# Substitutions in an antibody Fv against a Rhodococcus protein

The target is the uncharacterized 11.0 kDa protein in the thcB-thcC intergenic region of Rhodococcus erythropolis.

Target sequence: MYRVTIVYNHPADPAAFDEHYSSKHVPLVQQIPSVKRFAAGKCDSLDGNPPSAYALAQLYFESKAEAGQAFASPEGQNAAADVANFASGGVTMLFTDEETVLP

Starting Fv, numbered sequentially along each chain: VH: QVQLVQSGAEVKKPGASVKVSCKASGYTFTDDYMHWVRQAPGQGLEWMGYIGSSEDSIKYAQNFQDRVTMTRDTSISTAYMELSRLRSDDTAVYYCARESDDYNTLAIAYWGQGTTVTVSS VL: DIVMSQSPSSLSASVGDRVTITCKSSQSLYNLFFKKNLLAWYQQKPGKSPKLLIYWASNRESGVPDRFSGSGSGTDFTLTISSLQPEDFATYYCQQLLGTYTFGQGTKLEIK

This is the structural model for those sequences.
Amino acid sequence: MYRVTIVYNHPADPAAFDEHYSSKHVPLVQQIPSVKRFAAGKCDSLDGNPPSAYALAQLYFESKAEAGQAFASPEGQNAAADVANFASGGVTMLFTDEETVLP
Amino acid sequence: QVQLVQSGAEVKKPGASVKVSCKASGYTFTDDYMHWVRQAPGQGLEWMGYIGSSEDSIKYAQNFQDRVTMTRDTSISTAYMELSRLRSDDTAVYYCARESDDYNTLAIAYWGQGTTVTVSS
Amino acid sequence: DIVMSQSPSSLSASVGDRVTITCKSSQSLYNLFFKKNLLAWYQQKPGKSPKLLIYWASNRESGVPDRFSGSGSGTDFTLTISSLQPEDFATYYCQQLLGTYTFGQGTKLEIK
């Protein structure tokens, strides 16, 4: 599977981030074609310190080609443009051809 | 070497359907998108749609939405484009075309030889 | 759908000339994921299939001569041929790659 990871840095207003993400952003991401799995969560830590990032989302596609077409689509562009409305701390996007090592 | 070999020329009457085939060879990974593009005599290129590896990966141009069906058979590396309710202005050369080996460009690098479809009364 | 408008519709030029062909889109072709303008240029000679020249507005396809270059961003794009050769007399098309793949109407480049 081809995985796209979105790492959200700590925003200026976490409550505003959470509300916009769930009410506005998630519905836009759900319109992106060919997504086989979409998962997201707020980051945590095991050492009691604040985590290095605020939240993380993952999009799964069957292939790099399907991810490329999806992101070139109007729906992909709409989801990307919306990031500026809530992700004040910025984002990092990571792209991985994921290998399953242990099922 | 990537090769796209299309079926032969067709003559049809208005109201009929045509199904053009495109056999692909020379590539090892199958997650590419096949495009269909037509060109009427003396006219420009017109994008008709694309098909990827699944039904969710199909998109038709607005002008063809009601009349075109694109399918593929991966077991024989062949794509199909069927256009129904033919009109005289559907007379054109129909191309299958594949994106480059680097799928992240989205640009169409490989083209079939074209199939002439003539619709006449 | 995104409308692609080319100009001129045709032009005449001599071998050795520098020519420019423009392409305008009805909306921006810049894609936030690719961080590129999703536009391609094609060359087509009579009776032949199109040939890809330029992708992402400015990237030359492998095997395409250096005299071909693409530039522009957003909605305004240009294909430049710096010194015309006899084999460059053809019709040129731009195409947007932003989900619906519409072509410009073409620009026919003829020998003067």

All structures and binding changes here are computed rather than measured, and reflect how a structure prediction model rates each variant's interface.

## 1. VL position 97

What does VL p.Leu97Val, in CDR-L3, do to the starting design?

It is predicted to impair binding, so the starting design remains the current lead. Both leucine and valine only graze target Ala72. Elsewhere, VL Phe33 loses its packing on target Ala80, while VH Ser54 gains hydrogen bonds to target Glu62 and Glu66. These mixed changes do not explain the decline.

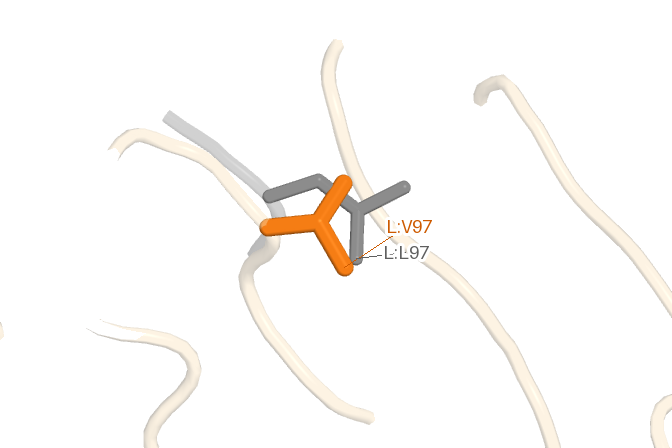
VL p.Leu97Val, with the old side chain gray and the new one orange; target residues, blue in close-ups, are too distant to appear. In every panel, a dashed line is a polar contact in that particular model; the description keeps to bonds found in a majority of the models.

## 2. VH positions 57 and 99, VL position 31

How do VH p.Ser57Phe, VH p.Glu99His and VL p.Asn31Phe fare together?

The modelled interface deteriorates sharply, and none is kept. The original residues make hydrogen bonds: VH Ser57 to target Glu66, VH Glu99 to target Gln69, and VL Asn31 to target Gln77 and the Phe71 backbone. Bulky rings may disrupt these bonds, but the new pose is unreliable and no single substitution can be blamed.

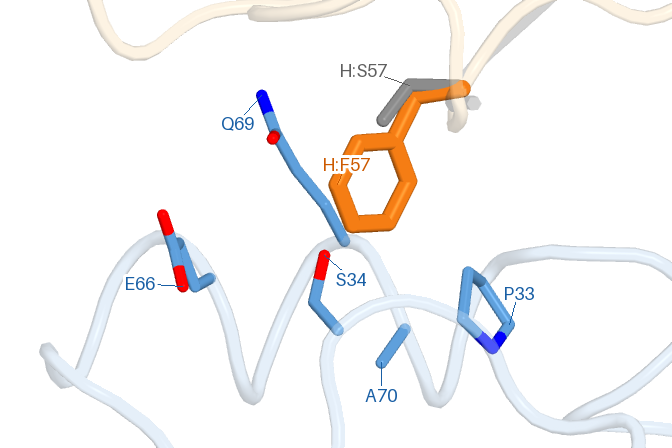
VH p.Ser57Phe near target Glu66 and Gln69, with the old binder overlaid on the new pose.

## 3. VL position 99

What follows from VL p.Gly99Leu in CDR-L3?

This variant is far less likely to bind, by the model, and is dropped. The glycine lies at the fringe of target Ala72 and Ser73. Leucine may crowd that spot or restrict the loop's shape, though the model gives no trustworthy pose to check.

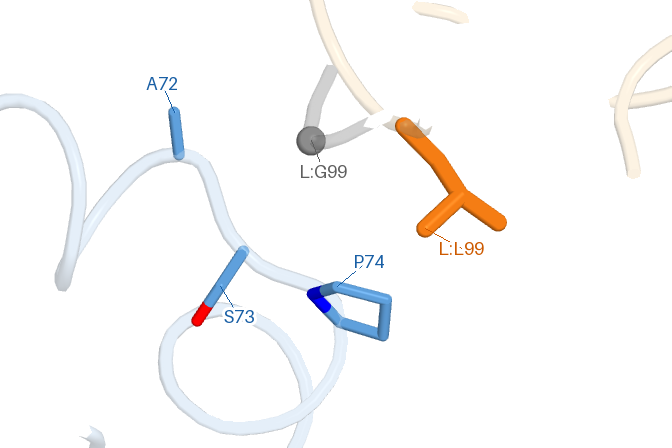
VL p.Gly99Leu beside target Ala72, Ser73 and Pro74.

## 4. VL position 33

How does the interface respond to VL p.Phe33Val in CDR-L1?

The modelled interface improves, making this the current lead. Phenylalanine rests against target Phe71, Gly76, Ala80 and Met93; valine keeps Phe71 and Met93. VL Phe34 gains packing on target Ala72, and VH Ser54 a hydrogen bond to target Glu66. A smaller hydrophobic side chain may help the loop settle on this nonpolar patch.

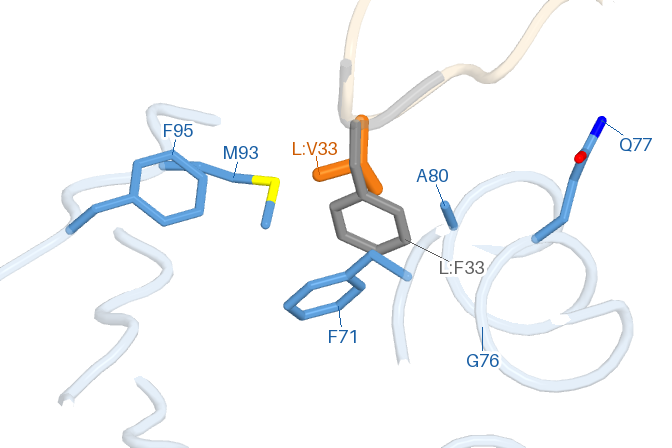
VL p.Phe33Val among target Phe71, Ala80, Met93 and Phe95.

## 5. VH position 106

What is the effect of VH p.Leu106Gln in CDR-H3?

The variant is predicted to bind much worse and is discarded. Leucine lies on target Gly68, where the lack of a side chain exposes the helix surface. Glutamine meets target Ala72 instead, and the binder adopts a different pose, so the cause may extend beyond this contact.

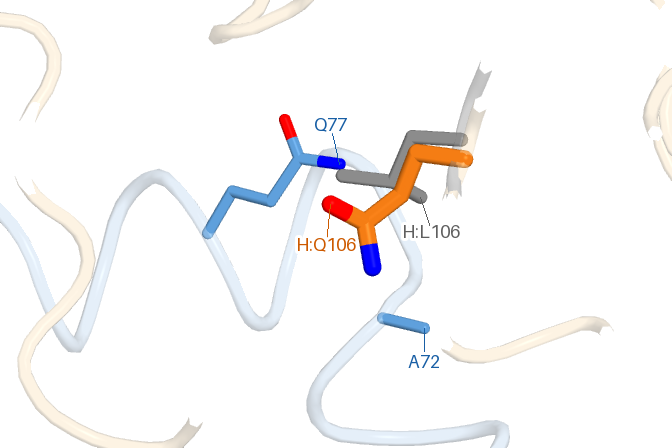
VH p.Leu106Gln near target Ala72 and Gln77, with the old binder overlaid on the new pose.

## 6. VL position 32

Does VL p.Leu32Tyr in CDR-L1 alter the prediction?

Predicted binding is about the same, and leucine stays. It covers target Ala80 and Ala81, whereas tyrosine packs against target Gln77 and Ala81 and bonds to Gln77 through its backbone. Losses elsewhere, including the bond from VH Ser54 to target Glu66, may offset the gains.

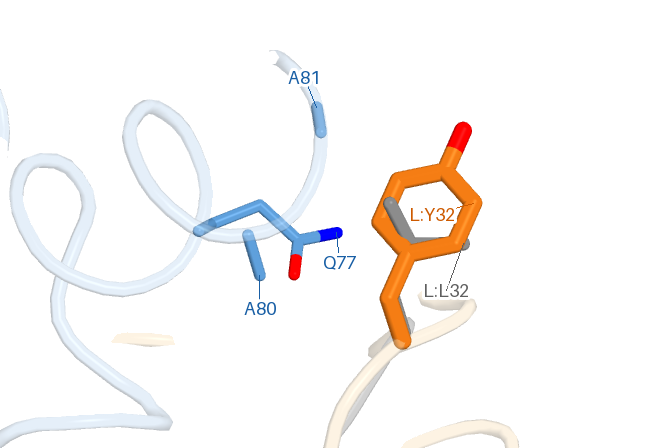
VL p.Leu32Tyr beside target Gln77, Ala80 and Ala81.

## 7. VH positions 54 and 99, VL position 30

What happens with VH p.Ser54Lys, VH p.Glu99Phe and VL p.Tyr30Gln?

Together they are predicted to impair binding severely, and the current lead stands. Beforehand, these positions hydrogen-bond to target Glu66, Gln69 and Gln77 respectively, the last through the binder's backbone. Phenylalanine's side chain cannot replace such a bond, but the variant cannot be placed reliably and the three effects are inseparable.

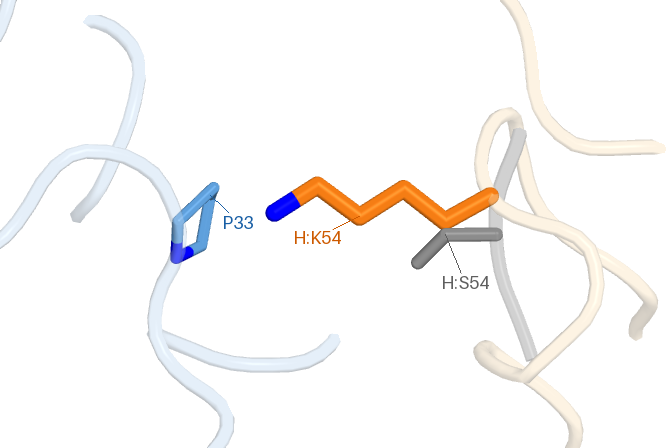
VH p.Ser54Lys near target Pro33, with the old binder overlaid on the new pose.

## 8. VH position 106

How does VH p.Leu106His compare with the current lead?

The modelled interface holds roughly level, so leucine is retained. Histidine keeps the packing on target Gly68, extends it to Gln69 and Ala72, and hydrogen-bonds to Gln69 and the Gly68 backbone. However, VH Asp56 loses its salt bridge to target Lys36. Given glutamine's result, covering target Gly68 seems to matter more than being nonpolar.

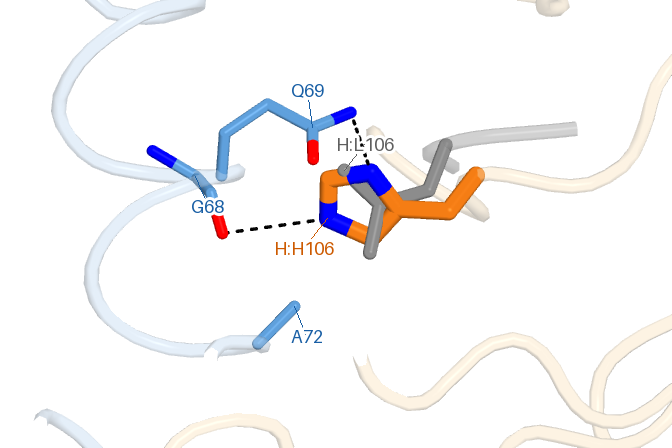
VH p.Leu106His beside target Gly68, Gln69 and Ala72.

## 9. VH positions 33, 50 and 106

What comes of combining VH p.Tyr33Trp, VH p.Tyr50Leu and VH p.Leu106Ser?

By the model, this variant is less likely to bind, and it is set aside. Tryptophan preserves tyrosine's packing on target Ala65, Glu66 and Gln69 and adds a bond to the Ala65 backbone. But VH Leu50 scarcely reaches target Gln69, serine leaves target Gly68 uncovered, and hydrogen bonds to target Glu66 and Gln69 disappear elsewhere. Any of these losses could contribute.

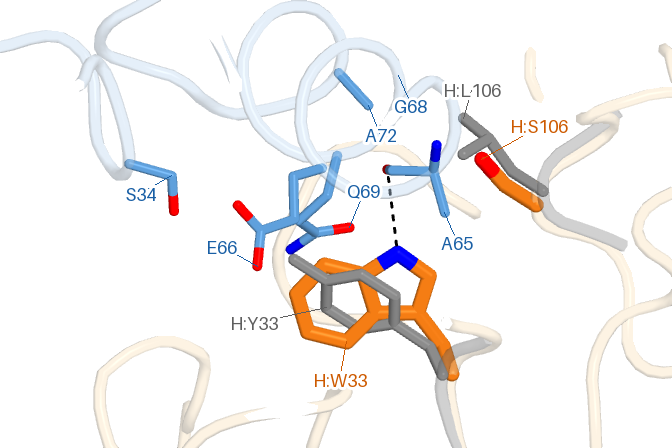
VH p.Tyr33Trp and VH p.Leu106Ser with target Ala65, Glu66, Gly68, Gln69 and Ala72.

## 10. VL position 31

What does VL p.Asn31Ile do in CDR-L1?

Predicted binding falls steeply, so asparagine stays. Its amide hydrogen-bonds to the backbone of target Phe71, which isoleucine's side chain cannot do. No dependable pose emerges, but a need for this bond would also fit variant 2, which puts phenylalanine here.

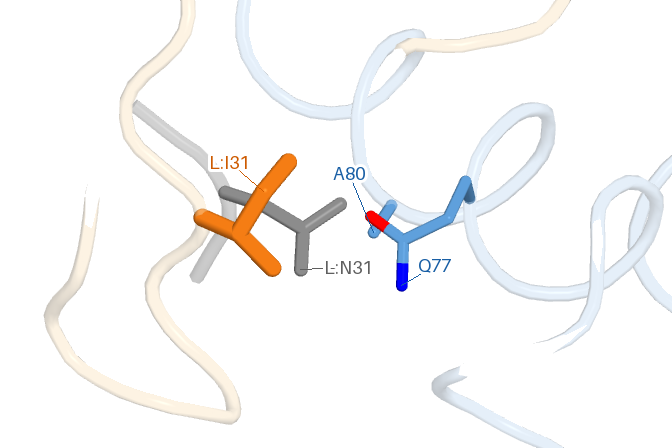
VL p.Asn31Ile near target Gln77 and Ala80, with the old binder overlaid on the new pose.

## 11. VH positions 33 and 50, VL position 101

How does the design fare with VH p.Tyr33Gln, VH p.Tyr50Leu and VL p.Tyr101Gln?

It is predicted to bind better and becomes the current lead. All three tyrosines contact target Gln69. Afterwards, VH Gln33 packs only against target Ala65, VH Leu50 still meets Gln69, and VL Gln101 lacks tyrosine's hydrogen bond. Lost contacts do not explain a gain; the trio may relieve crowding around target Gln69.

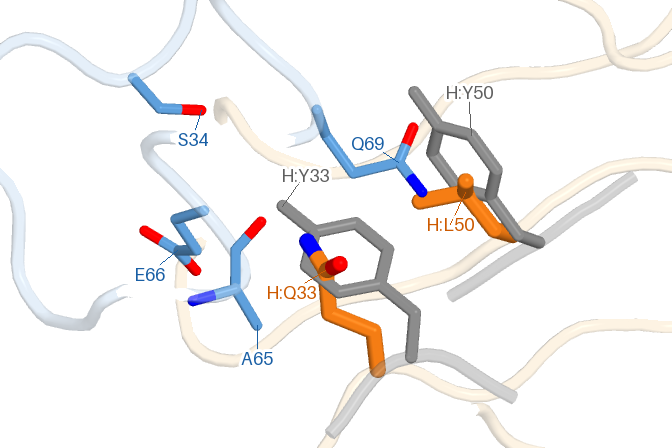
VH p.Tyr33Gln and VH p.Tyr50Leu with target Ala65, Glu66 and Gln69.

## 12. VH position 53, VL positions 97 and 101

Where do VH p.Ser53Pro, VL p.Leu97Gln and VL p.Gln101Tyr take the prediction?

It hardly moves, and none is carried forward. Proline trades serine's hydrogen bonds to target Glu62 and Glu66 for packing on Glu66. VL position 97 still just brushes target Ala72. The restored tyrosine bonds to target Gln69 while VH Glu99 stops doing so, suggesting that gains and losses cancel.

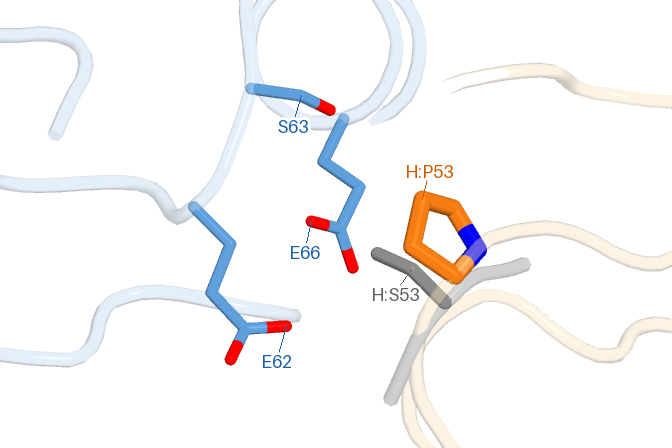
VH p.Ser53Pro beside target Glu62, Ser63 and Glu66.

## 13. VH positions 50 and 53, VL position 98

What if VH p.Ser53Pro comes with VH p.Leu50Tyr and VL p.Leu98Met?

The modelled interface improves slightly, and all three enter the current lead. Proline again swaps hydrogen bonds for packing on target Glu66, tyrosine replaces leucine against target Gln69, and methionine loosens the contact with target Ala72. VH Gln33 gains a bond to target Gln69, and VL Phe34 regains target Phe71 and Ala72. These indirect gains may help, but credit belongs to the set.

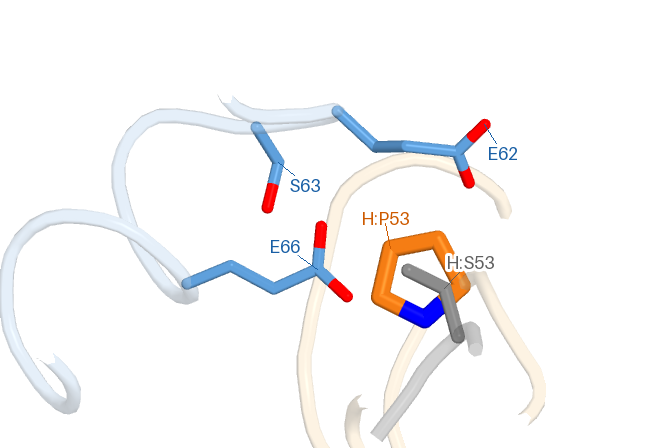
VH p.Ser53Pro with target Glu62, Ser63 and Glu66.

## 14. VH position 99

What results from VH p.Glu99Gln in CDR-H3?

It is predicted to improve binding slightly and joins the current lead. Glutamate hydrogen-bonds to target Gln69, whereas glutamine only skims target Ala65 and Gln69. The VH Asp102 backbone gains a bond to target Lys64, though VH Ser54 loses one to target Glu66. Removing a possibly buried charge while keeping the shape may outweigh the lost bonds.

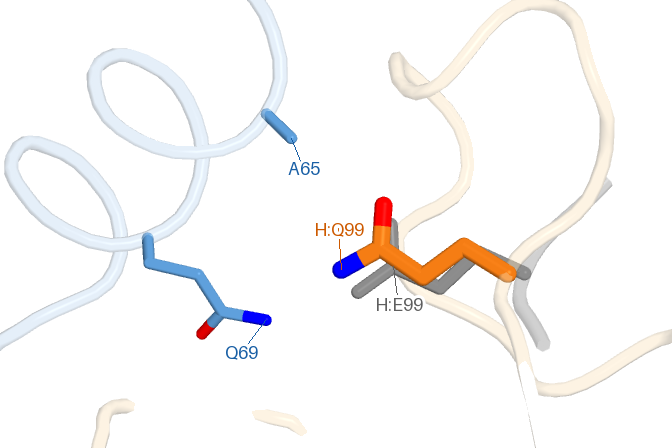
VH p.Glu99Gln near target Ala65 and Gln69.

## 15. VH position 53

How does VH p.Pro53Tyr in CDR-H2 turn out?

The variant is about as likely to bind, by the model, and proline remains. Packing on target Glu66 gives way to a bond from the tyrosine's backbone. VH Asp31 gains bonds to target Ser63 and Ala65, while some contacts with target Lys64 and Gln77 vanish. The ring itself appears to add little.

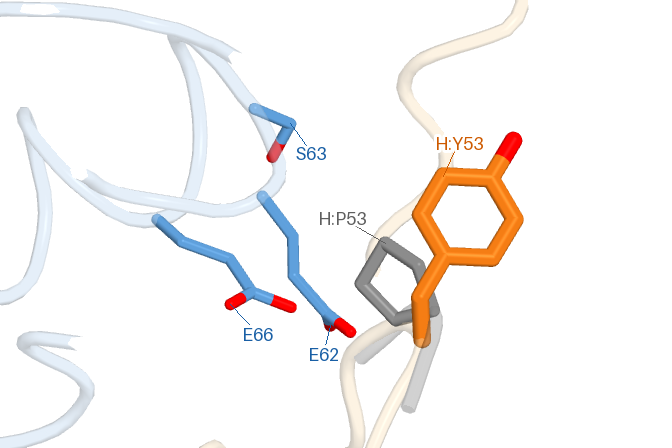
VH p.Pro53Tyr beside target Glu62, Ser63 and Glu66.

## What the predictions favor

Variant 14 is the best overall and is predicted to bind far better than the start. It carries p.Tyr33Gln, p.Ser53Pro and p.Glu99Gln in VH, and p.Phe33Val, p.Leu98Met and p.Tyr101Gln in VL.

Final sequence: VH: QVQLVQSGAEVKKPGASVKVSCKASGYTFTDDQMHWVRQAPGQGLEWMGYIGPSEDSIKYAQNFQDRVTMTRDTSISTAYMELSRLRSDDTAVYYCARQSDDYNTLAIAYWGQGTTVTVSS VL: DIVMSQSPSSLSASVGDRVTITCKSSQSLYNLVFKKNLLAWYQQKPGKSPKLLIYWASNRESGVPDRFSGSGSGTDFTLTISSLQPEDFATYYCQQLMGTQTFGQGTKLEIK

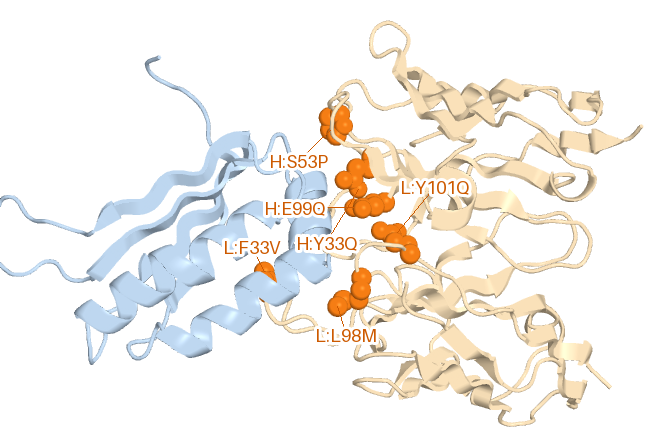
The final complex, with the target pale blue, the binder pale orange and side chains that differ from the start as orange spheres.

The predictions favor a binder that covers the target's helical surface from Lys64 to Ala81. In CDR-L1, this means VL Asn31 bonding to the target Phe71 backbone, followed by hydrophobic side chains: VL Leu32 on target Ala80 and Ala81, a compact VL Val33 on target Phe71, Met93 and Phe95, and VL Phe34 on target Gly68, Phe71 and Ala72.

Around target Gln69, they favor neutral amides at VH 33, VH 99 and VL 101 alongside VH Tyr50, although only VH 99 is tested alone. VH Ser54 and Ser57 supply small hydrogen-bond donors for target Glu62 and Glu66, and either leucine or histidine at VH 106 covers target Gly68.

The model disfavors hydrophobic replacements for VL Asn31, leucine at VL 99, valine at VL 97 and glutamine at VH 106. Rings at VH 57 or VH 99 and lysine at VH 54 are also suspect, though that evidence comes only from combined substitutions.